Mutations in a nanobody designed against a DUF6318 domain-containing protein

The target is a DUF6318 domain-containing protein from Cellulomonas carbonis.

Target sequence: MVVLAGVATACSAQEAEPAPTPTPPLEEVTHSPEPSPEPTPAPSPPQPTAAMQIADPAGAEAAAAYFIELFLYTMESGDTGPWDRASDPACDFCRASSEEATSIRTSDQRYVDLGLTVTDVGLIRFEDAVGTFLVEVAYDSRGVEIRSEQGEVVDTRAEGSAFLALEIGYLPGDGWHLVGAQRLSESVR

Starting nanobody, numbered sequentially along the chain: EVQLVESGGGLVQAGGSLRLSCAASGSTSRILEMRWYRQAPGKQRELVASITSGGSTNYVDSVKGRFTISRDNAENTLYLQMNSLKPEDTAVYYCWDIRFLPFPNDYWGQGTQVTVSS

In silico complex, binder last:
């Protein structure tokens, strides 16, 4: 019944709350380490969804959204494996994205505030001659910084709303592949 | 810092030829597509030709068969070979590229004047 809750609360309040000032050293040291926060799990690649199991318009739209999520994972993590496996050899955008992710990782740089928010997805058409789906993705991009290991801003990406046309193929046994991407000046649906 | 610098413009008689160049510098990112645009006095800027990093090209109808777009990916340089020039080709020619897809970045050069006299 002597719940030292009051004391514990006061202690935690005194230690946990009043630290917004960038002051030193310590971190270091700390002293009595408060319990370290539980480590954050490493991010993992997005997984294909059930809709993507079928090579039809709904599957293609789901795949387009999935490729945007996979792009973000690739840029954030530097793990190009899932991206490269889902990329068609003819996809210049795919290759540029893989090269960018690798360059950021090997230069010890990082994206800050990376984000693309998909606002609409819709099939433009199926290209009978090549057997691919052309899918429009509407999205909002945040203003993004790329920073060096030392925290200097070394590059930026523009904020704004945009439209992509994604060309996406389906290979039985292998699933969906990104064949190409093109920025559109306006919605074509 | 991203830069595009055009060169090769000038004055030429109708029927003549010019070769425009555009040197792209700045980021280490692959340049996915490069284009030539032109703007004649009092008119809107119009697409002339485009080329992807893989070499796929497109042309506006009025220049097909006369103009050839090409690029050197190792030097990040864009070219426009303009043959059989006509007075209506007179314009400021601009280099354009897109890198960092899907982000809405795009980049423009300052332009080079092409004047075709009759």
């Amino acid at each position: 019944m002597v719940v030292l809750a009051g004391v514990a609360t006061a202690c935690s309040a005194q230690e946990a709350e009043p630290a917004p000032t960038p002051t030193p050293p310590l971190e270091e040291v700390t002293h009595s380490p408060e319990p370290s926060p539980e480590p954050t799990p490493a991010p993992s690649p997005p997984q294909p969804t059930a809709a993507m199991q079928i090579a039809d318009p709904a599957g293609a739209e789901a795949a387009a959204a999935y490729f945007i999520e996979l792009f973000l994972y690739t840029m954030e993590s530097g793990d190009t494996g899932p991206w490269d496996r889902a990329s068609d050899p003819a996809c210049d955008f795919c290759r540029a994205s893989s090269e960018e992710a690798t360059s950021i990782r090997t230069s010890d740089q990082r994206y800050v505030d990376l984000g693309l928010t998909v606002t609409d997805v819709g099939l433009i058409r199926f290209e009978d001659a090549v057997g691919t789906f052309l899918v429009e993705v509407a999205y909002d991009s945040r203003g993004v910084e790329i920073r060096s290991e030392q925290g200097e801003v070394v590059d930026t990406r523009a904020e704004g709303s945009a439209f992509l046309a994604l060309e996406i193929g389906y290979l039985p046994g292998d699933g969906w592949h990104l064949v190409g991407a093109q920025r559109l000046s306006e919605s074509v649906r | 810092e991203v830069q595009l610098v055009e060169s090769g413009g000038g004055l030429v008689q109708a029927g003549g030829s010019l070769r425009l160049s555009c040197a792209a510098s700045g980021s280490t990112s692959r340049i996915l597509e490069m284009r030539w645009y032109r703007q004649a006095p009092g008119k809107q800027r119009e697409l002339v030709a485009s080329i992807t990093s893989g070499g796929s090209t497109n042309y506006v109808d009025s220049v097909k068969g006369r103009f050839t777009i090409s690029r050197d990916n190792a030097e990040n340089t864009l070219y426009l070979q303009m043959n059989s020039l006509k007075p209506e080709d007179t314009a400021v020619y601009y280099c354009w590229d897109i890198r960092f897809l899907p982000f809405p970045n795009d980049y423009w050069g300052q332009g080079t004047q092409v004047t075709v006299s009759s």

All structures and binding effects described here are computed, not measured.

The first variant combines G54R in CDR2 with L101Y in CDR3 and is predicted to be very harmful. In the starting design, the backbone of Gly54 hydrogen-bonds to target Asp92, while Leu101 rests against target Phe93, Leu164, Ala181 and Arg183. The variant finds no reliable binding position. Both replacements add bulk, but their effects cannot be separated.

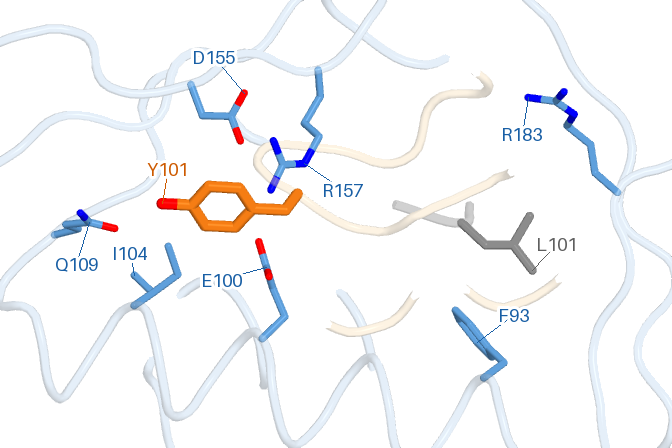
L101Y overlaid on the earlier pose near target Phe93, Arg157 and Arg183, with the old side chain gray, the new one orange and target residues blue. Each close-up shows one of several predicted models, with close polar atoms joined by dashes; only those that persist from model to model count as bonds in the text.

With S27G in CDR1 and I98L in CDR3, the modelled interface deteriorates sharply. Ser27 only grazes target Asp155, and Ile98 lies against target Arg183. The variant cannot be placed with confidence, and these modest contacts do not explain so large a loss.

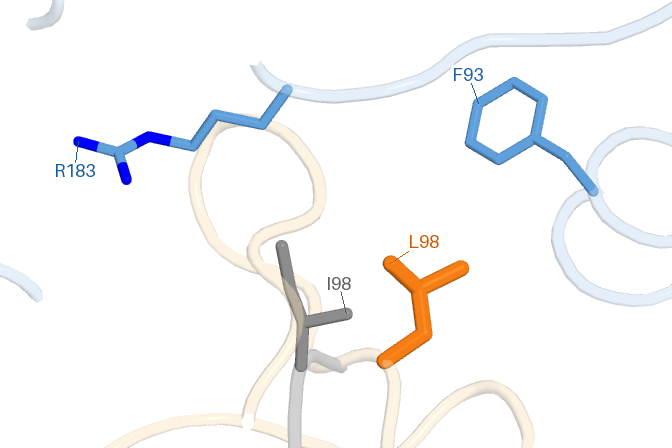
I98L beside target Phe93 and Arg183.

Pairing S29H in CDR1 with F100Y in CDR3 is predicted to be helpful. His29 gives up the hydrogen bond from Ser29 to target Glu100 and keeps no stable contact, while Tyr100 leans on target Arg157 as Phe100 did. The contacts leave the gain unexplained, and neither mutation can be credited alone. Both are carried forward in the running best.

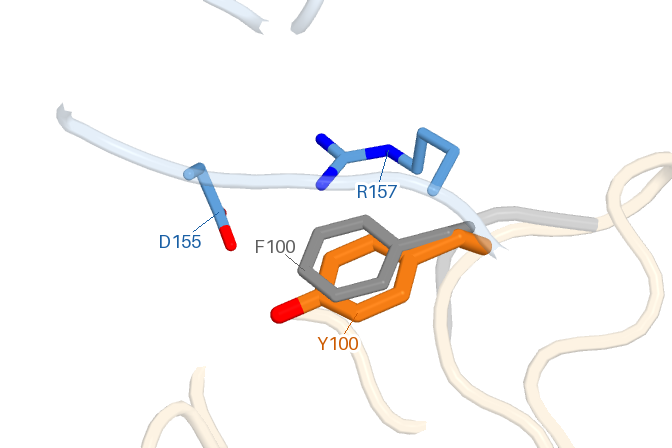
F100Y with target Asp155 and Arg157.

The CDR3 mutations I98K and N105F make the modelled interaction much weaker. The nanobody adopts a different pose, with Lys98 away from target Arg183 and just brushing target Ala96. Asn105 had contacted target Arg157 and Ala158, hydrogen-bonding to the latter's backbone. Phe105, whose ring cannot make that bond, moves to target Phe93, Leu164 and Ala181 through Arg183, the patch Leu101 occupies in the running best.

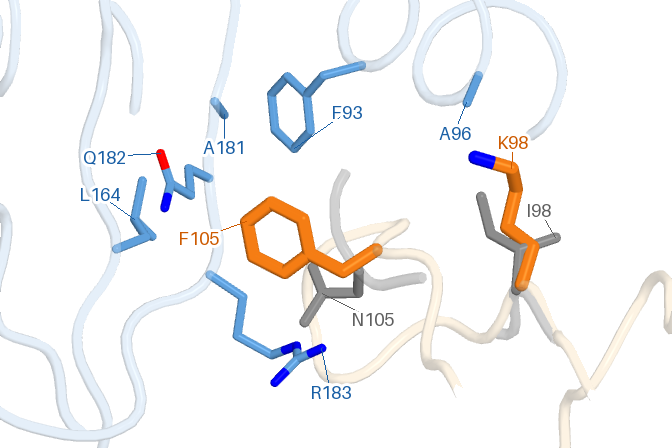
N105F and I98K near target Phe93, Ala96, Leu164 and Arg183, with the old binder overlaid on the new pose.

D106H, in CDR3, is predicted to be very harmful. Asp106 forms a salt bridge with target Arg183, and with histidine no dependable pose emerges. Losing the negative charge that complements the arginine is a likely cause.

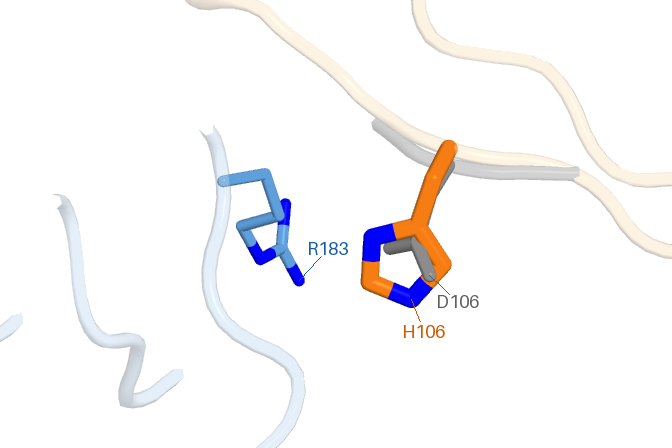
D106H overlaid on the earlier pose beside target Arg183.

The modelled interface deteriorates with I98W. Trp98 keeps the isoleucine's contact with target Arg183 and also reaches target Leu164 and Gln182, but the nanobody's Leu101 loses its hold on those same residues. The large indole appears to displace a neighbor from surface that was already covered.

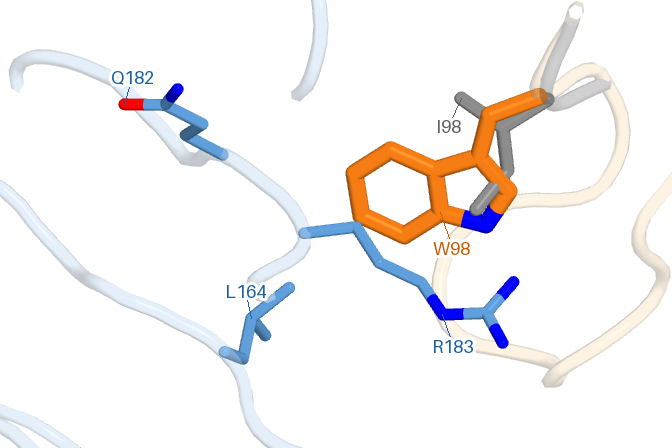
I98W with target Leu164, Gln182 and Arg183.

Next, P102S in CDR3 makes the modelled interaction far weaker. Pro102 nestles among target Phe71, Phe93, Leu116 and Tyr139, with a backbone hydrogen bond to Tyr139. The serine variant has no well-defined placement, probably because a small polar residue suits this aromatic-rich patch poorly and lacks proline's rigidity.

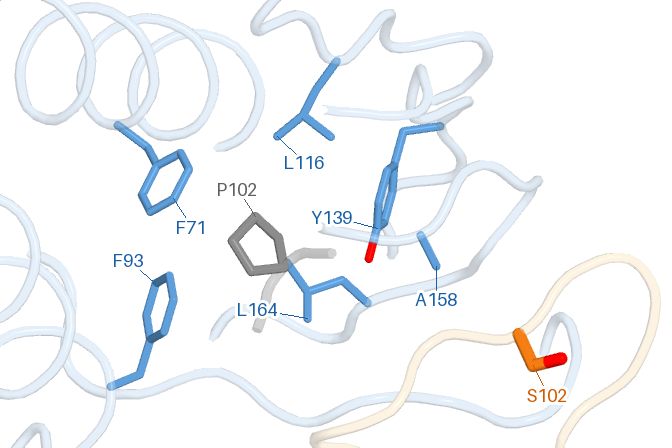
P102S overlaid on the earlier pose among target Phe71, Phe93, Leu116 and Tyr139.

Together, R30Q in CDR1 and N105R are predicted to be very harmful. In the running best, Arg30 forms a salt bridge with target Glu100 and a hydrogen bond to the backbone of target Ala96, while Asn105 bonds to the backbone of target Ala158. No convincing complex forms. Glutamine cannot keep the salt bridge, and Arg105 would bring positive charge close to target Arg157, so either could be responsible.

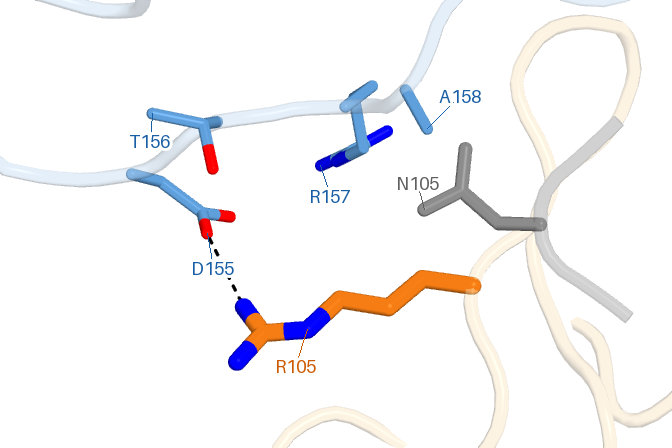
N105R beside target Asp155, Thr156, Arg157 and Ala158.

Under L101W the modelled interface deteriorates greatly. Leu101 fits against target Phe93, Leu164, Ala181, Gln182 and Arg183, whereas the tryptophan variant settles into no reliable pose. Both side chains are hydrophobic, which points to size or shape as the difficulty.

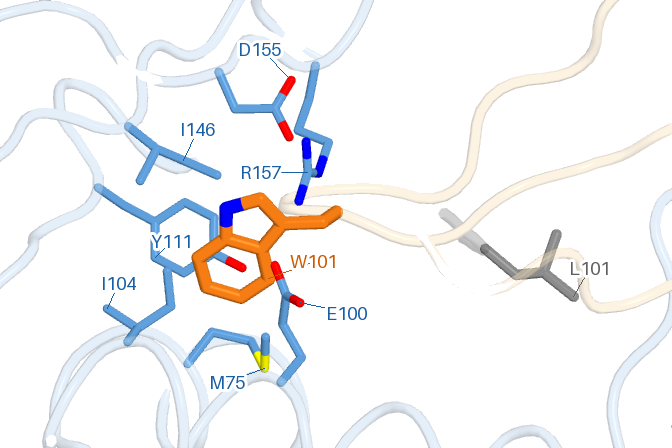
L101W overlaid on the earlier pose near target Met75, Glu100, Ile104 and Arg157.

The modelled interaction becomes much weaker with R35D in CDR1 and F103L in CDR3. Arg35 hydrogen-bonds to the backbone of target Arg183, and Phe103 covers target Phe71, Leu114, Leu116 and Arg157. The variant's position is uncertain. Both the charge reversal and the loss of an aromatic ring from a largely nonpolar patch are plausible causes.

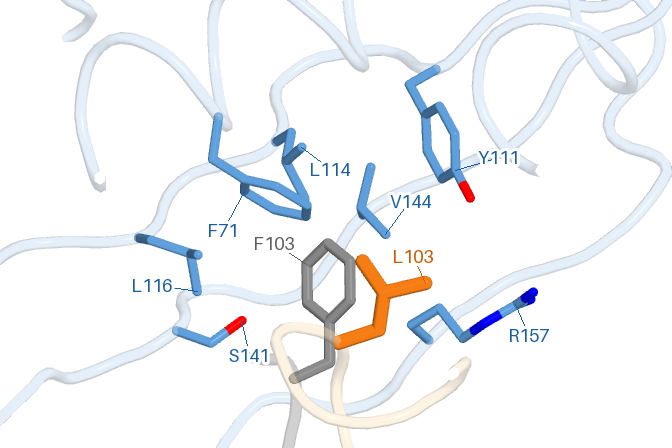
F103L with target Phe71, Leu114, Leu116 and Arg157.

P104G, also in CDR3, is predicted to be very harmful. Pro104 lies against target Ser141, Ala158 and Gly160, and without it the nanobody cannot be docked reliably. Glycine removes the contacting ring and frees the backbone, which may loosen the loop that presents Pro102 and Phe103.

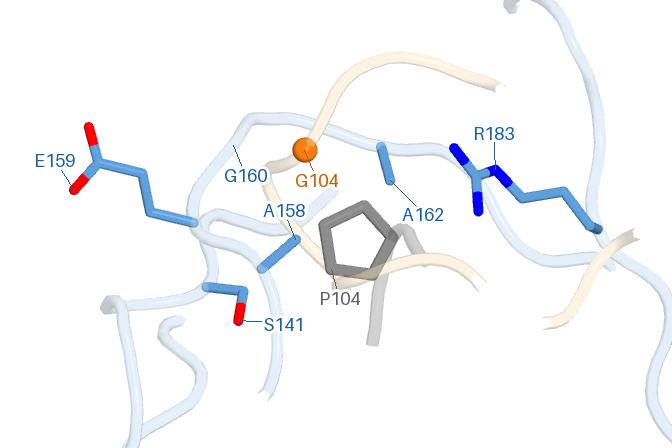
P104G overlaid on the earlier pose near target Ser141, Ala158 and Gly160.

When L101Y is made on its own, the modelled interaction gets weaker. Tyr101 retains the leucine's contacts with target Phe93, Leu164, Ala181, Gln182 and Arg183 and adds a hydrogen bond to the Arg183 backbone, so the contacts do not account for the decline. Together with the tryptophan result, it suggests that this site prefers a compact aliphatic side chain to an aromatic one.

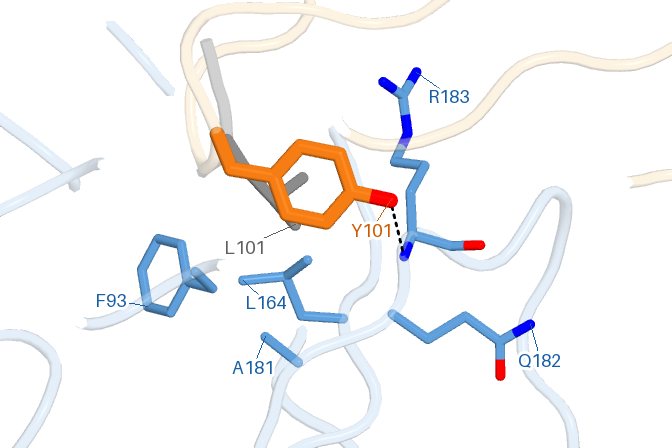
L101Y with target Phe93, Leu164, Ala181, Gln182 and Arg183.

E33F, in CDR1, is predicted to be harmful. Glu33 only skims target Gln182, whereas Phe33 presses against target Arg95, Ala96 and Glu99 in a shifted pose. The nanobody's Ser53 switches its hydrogen bond from target Asp92 to Glu99, Ile98 reaches target Phe93, and the Phe103 backbone bonds to target Arg183. However, Ile98 and Leu101 both leave Arg183. The ring may be too bulky to sit comfortably against this charged helical face.

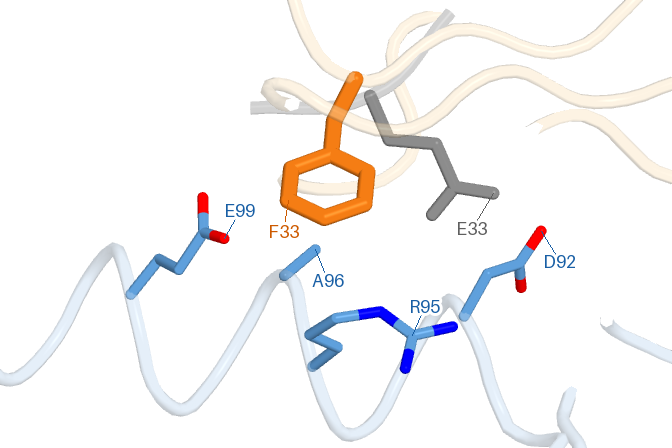
E33F near target Asp92, Arg95, Ala96 and Glu99, with the old binder overlaid on the new pose.

With E33S, the modelled interface improves greatly. Ser33 itself makes only glancing contact with target Ala96 and Glu99, but the pose shifts, and the nanobody's Arg35 gains a salt bridge with target Asp92 and hydrogen bonds to target Gln182 and the Ala181 backbone. In exchange, Ser53 loses its bond to target Asp92, Ile98 leaves target Arg183 and Pro102 leaves target Leu116. Removing a negative charge near the target's acidic residues may help, but phenylalanine removed it too, so serine's small size probably matters. E33S joins the running best.

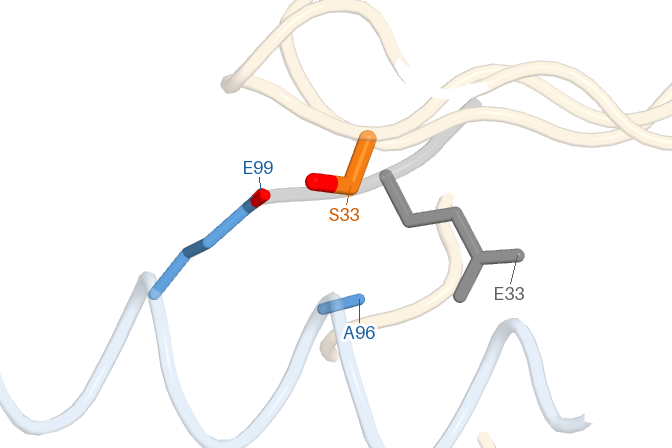
E33S near target Ala96 and Glu99, with the old binder overlaid on the new pose.

The CDR3 pair R99L and L101P makes the modelled interaction far weaker. In the running best, Arg99 lies against target Glu100 and Leu101 against target Phe93. The variant has no trustworthy pose. Leucine removes a positive charge beside an acidic residue, and a proline just before Pro102 may distort the loop, but neither effect is isolated.

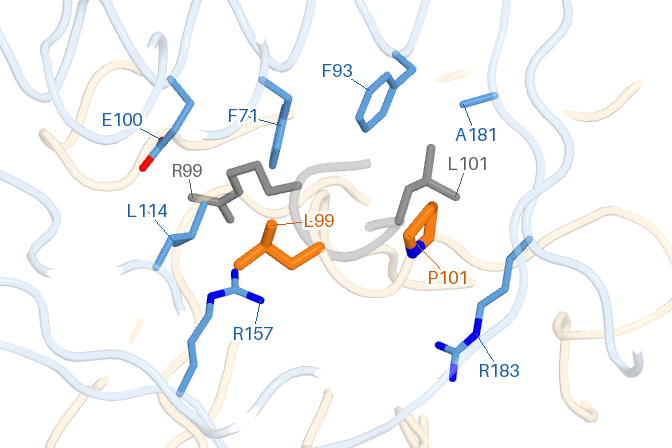
L101P and R99L near target Phe71, Phe93, Glu100 and Arg183.

The best design overall carries S29H, E33S and F100Y. It is predicted to bind far better than the starting nanobody, and its interface is modelled with confidence.

Final sequence: EVQLVESGGGLVQAGGSLRLSCAASGSTHRILSMRWYRQAPGKQRELVASITSGGSTNYVDSVKGRFTISRDNAENTLYLQMNSLKPEDTAVYYCWDIRYLPFPNDYWGQGTQVTVSS

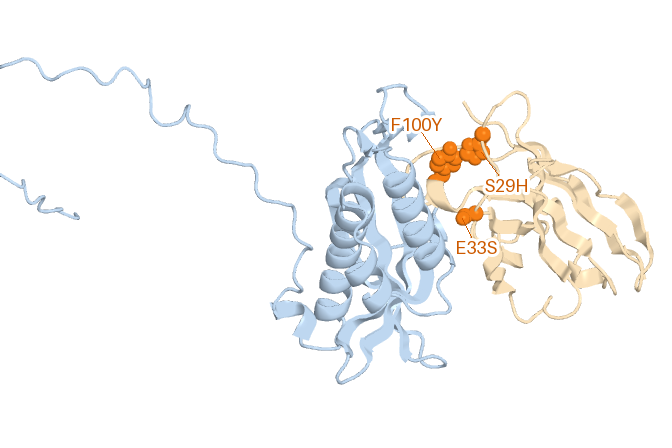
The final complex, with the target pale blue, the binder pale orange and side chains that differ from the start shown as orange spheres.

For this target, the predictions favor a firm, hydrophobic CDR3 tip. In the final design, Leu101, Pro102 and Phe103 cover the patch formed by target Phe71, Phe93, Leu114 and Leu116, while Pro104 rests on the target loop from Ala158 to Gly160. Ile98 contacts target Phe93 and Ala96, Asn105 bonds to the backbone of target Ala158, and Tyr100 lies against target Arg157 while hydrogen-bonding to target Asp155.

Around this core, the models favor polar partners for the target's charged helix. Arg35 pairs with target Asp92, and CDR2 residues Ser50, Thr52, Ser53, Gly54 and Ser56 supply hydrogen bonds to target Asp92, Arg95 and Glu99. Arg35 and framework Tyr37 also bond to target Gln182. A small, uncharged residue at nanobody position 33 appears to permit this arrangement.

The predictions argue against bulky aromatics at nanobody positions 33, 98 and 101 and against flexible replacements for Pro102 or Pro104. They also favor keeping Asp106, although its salt bridge is seen only in the earlier pose. The case for Arg35, Phe103 and Asn105 rests mainly on their contacts, since each was changed only alongside another residue.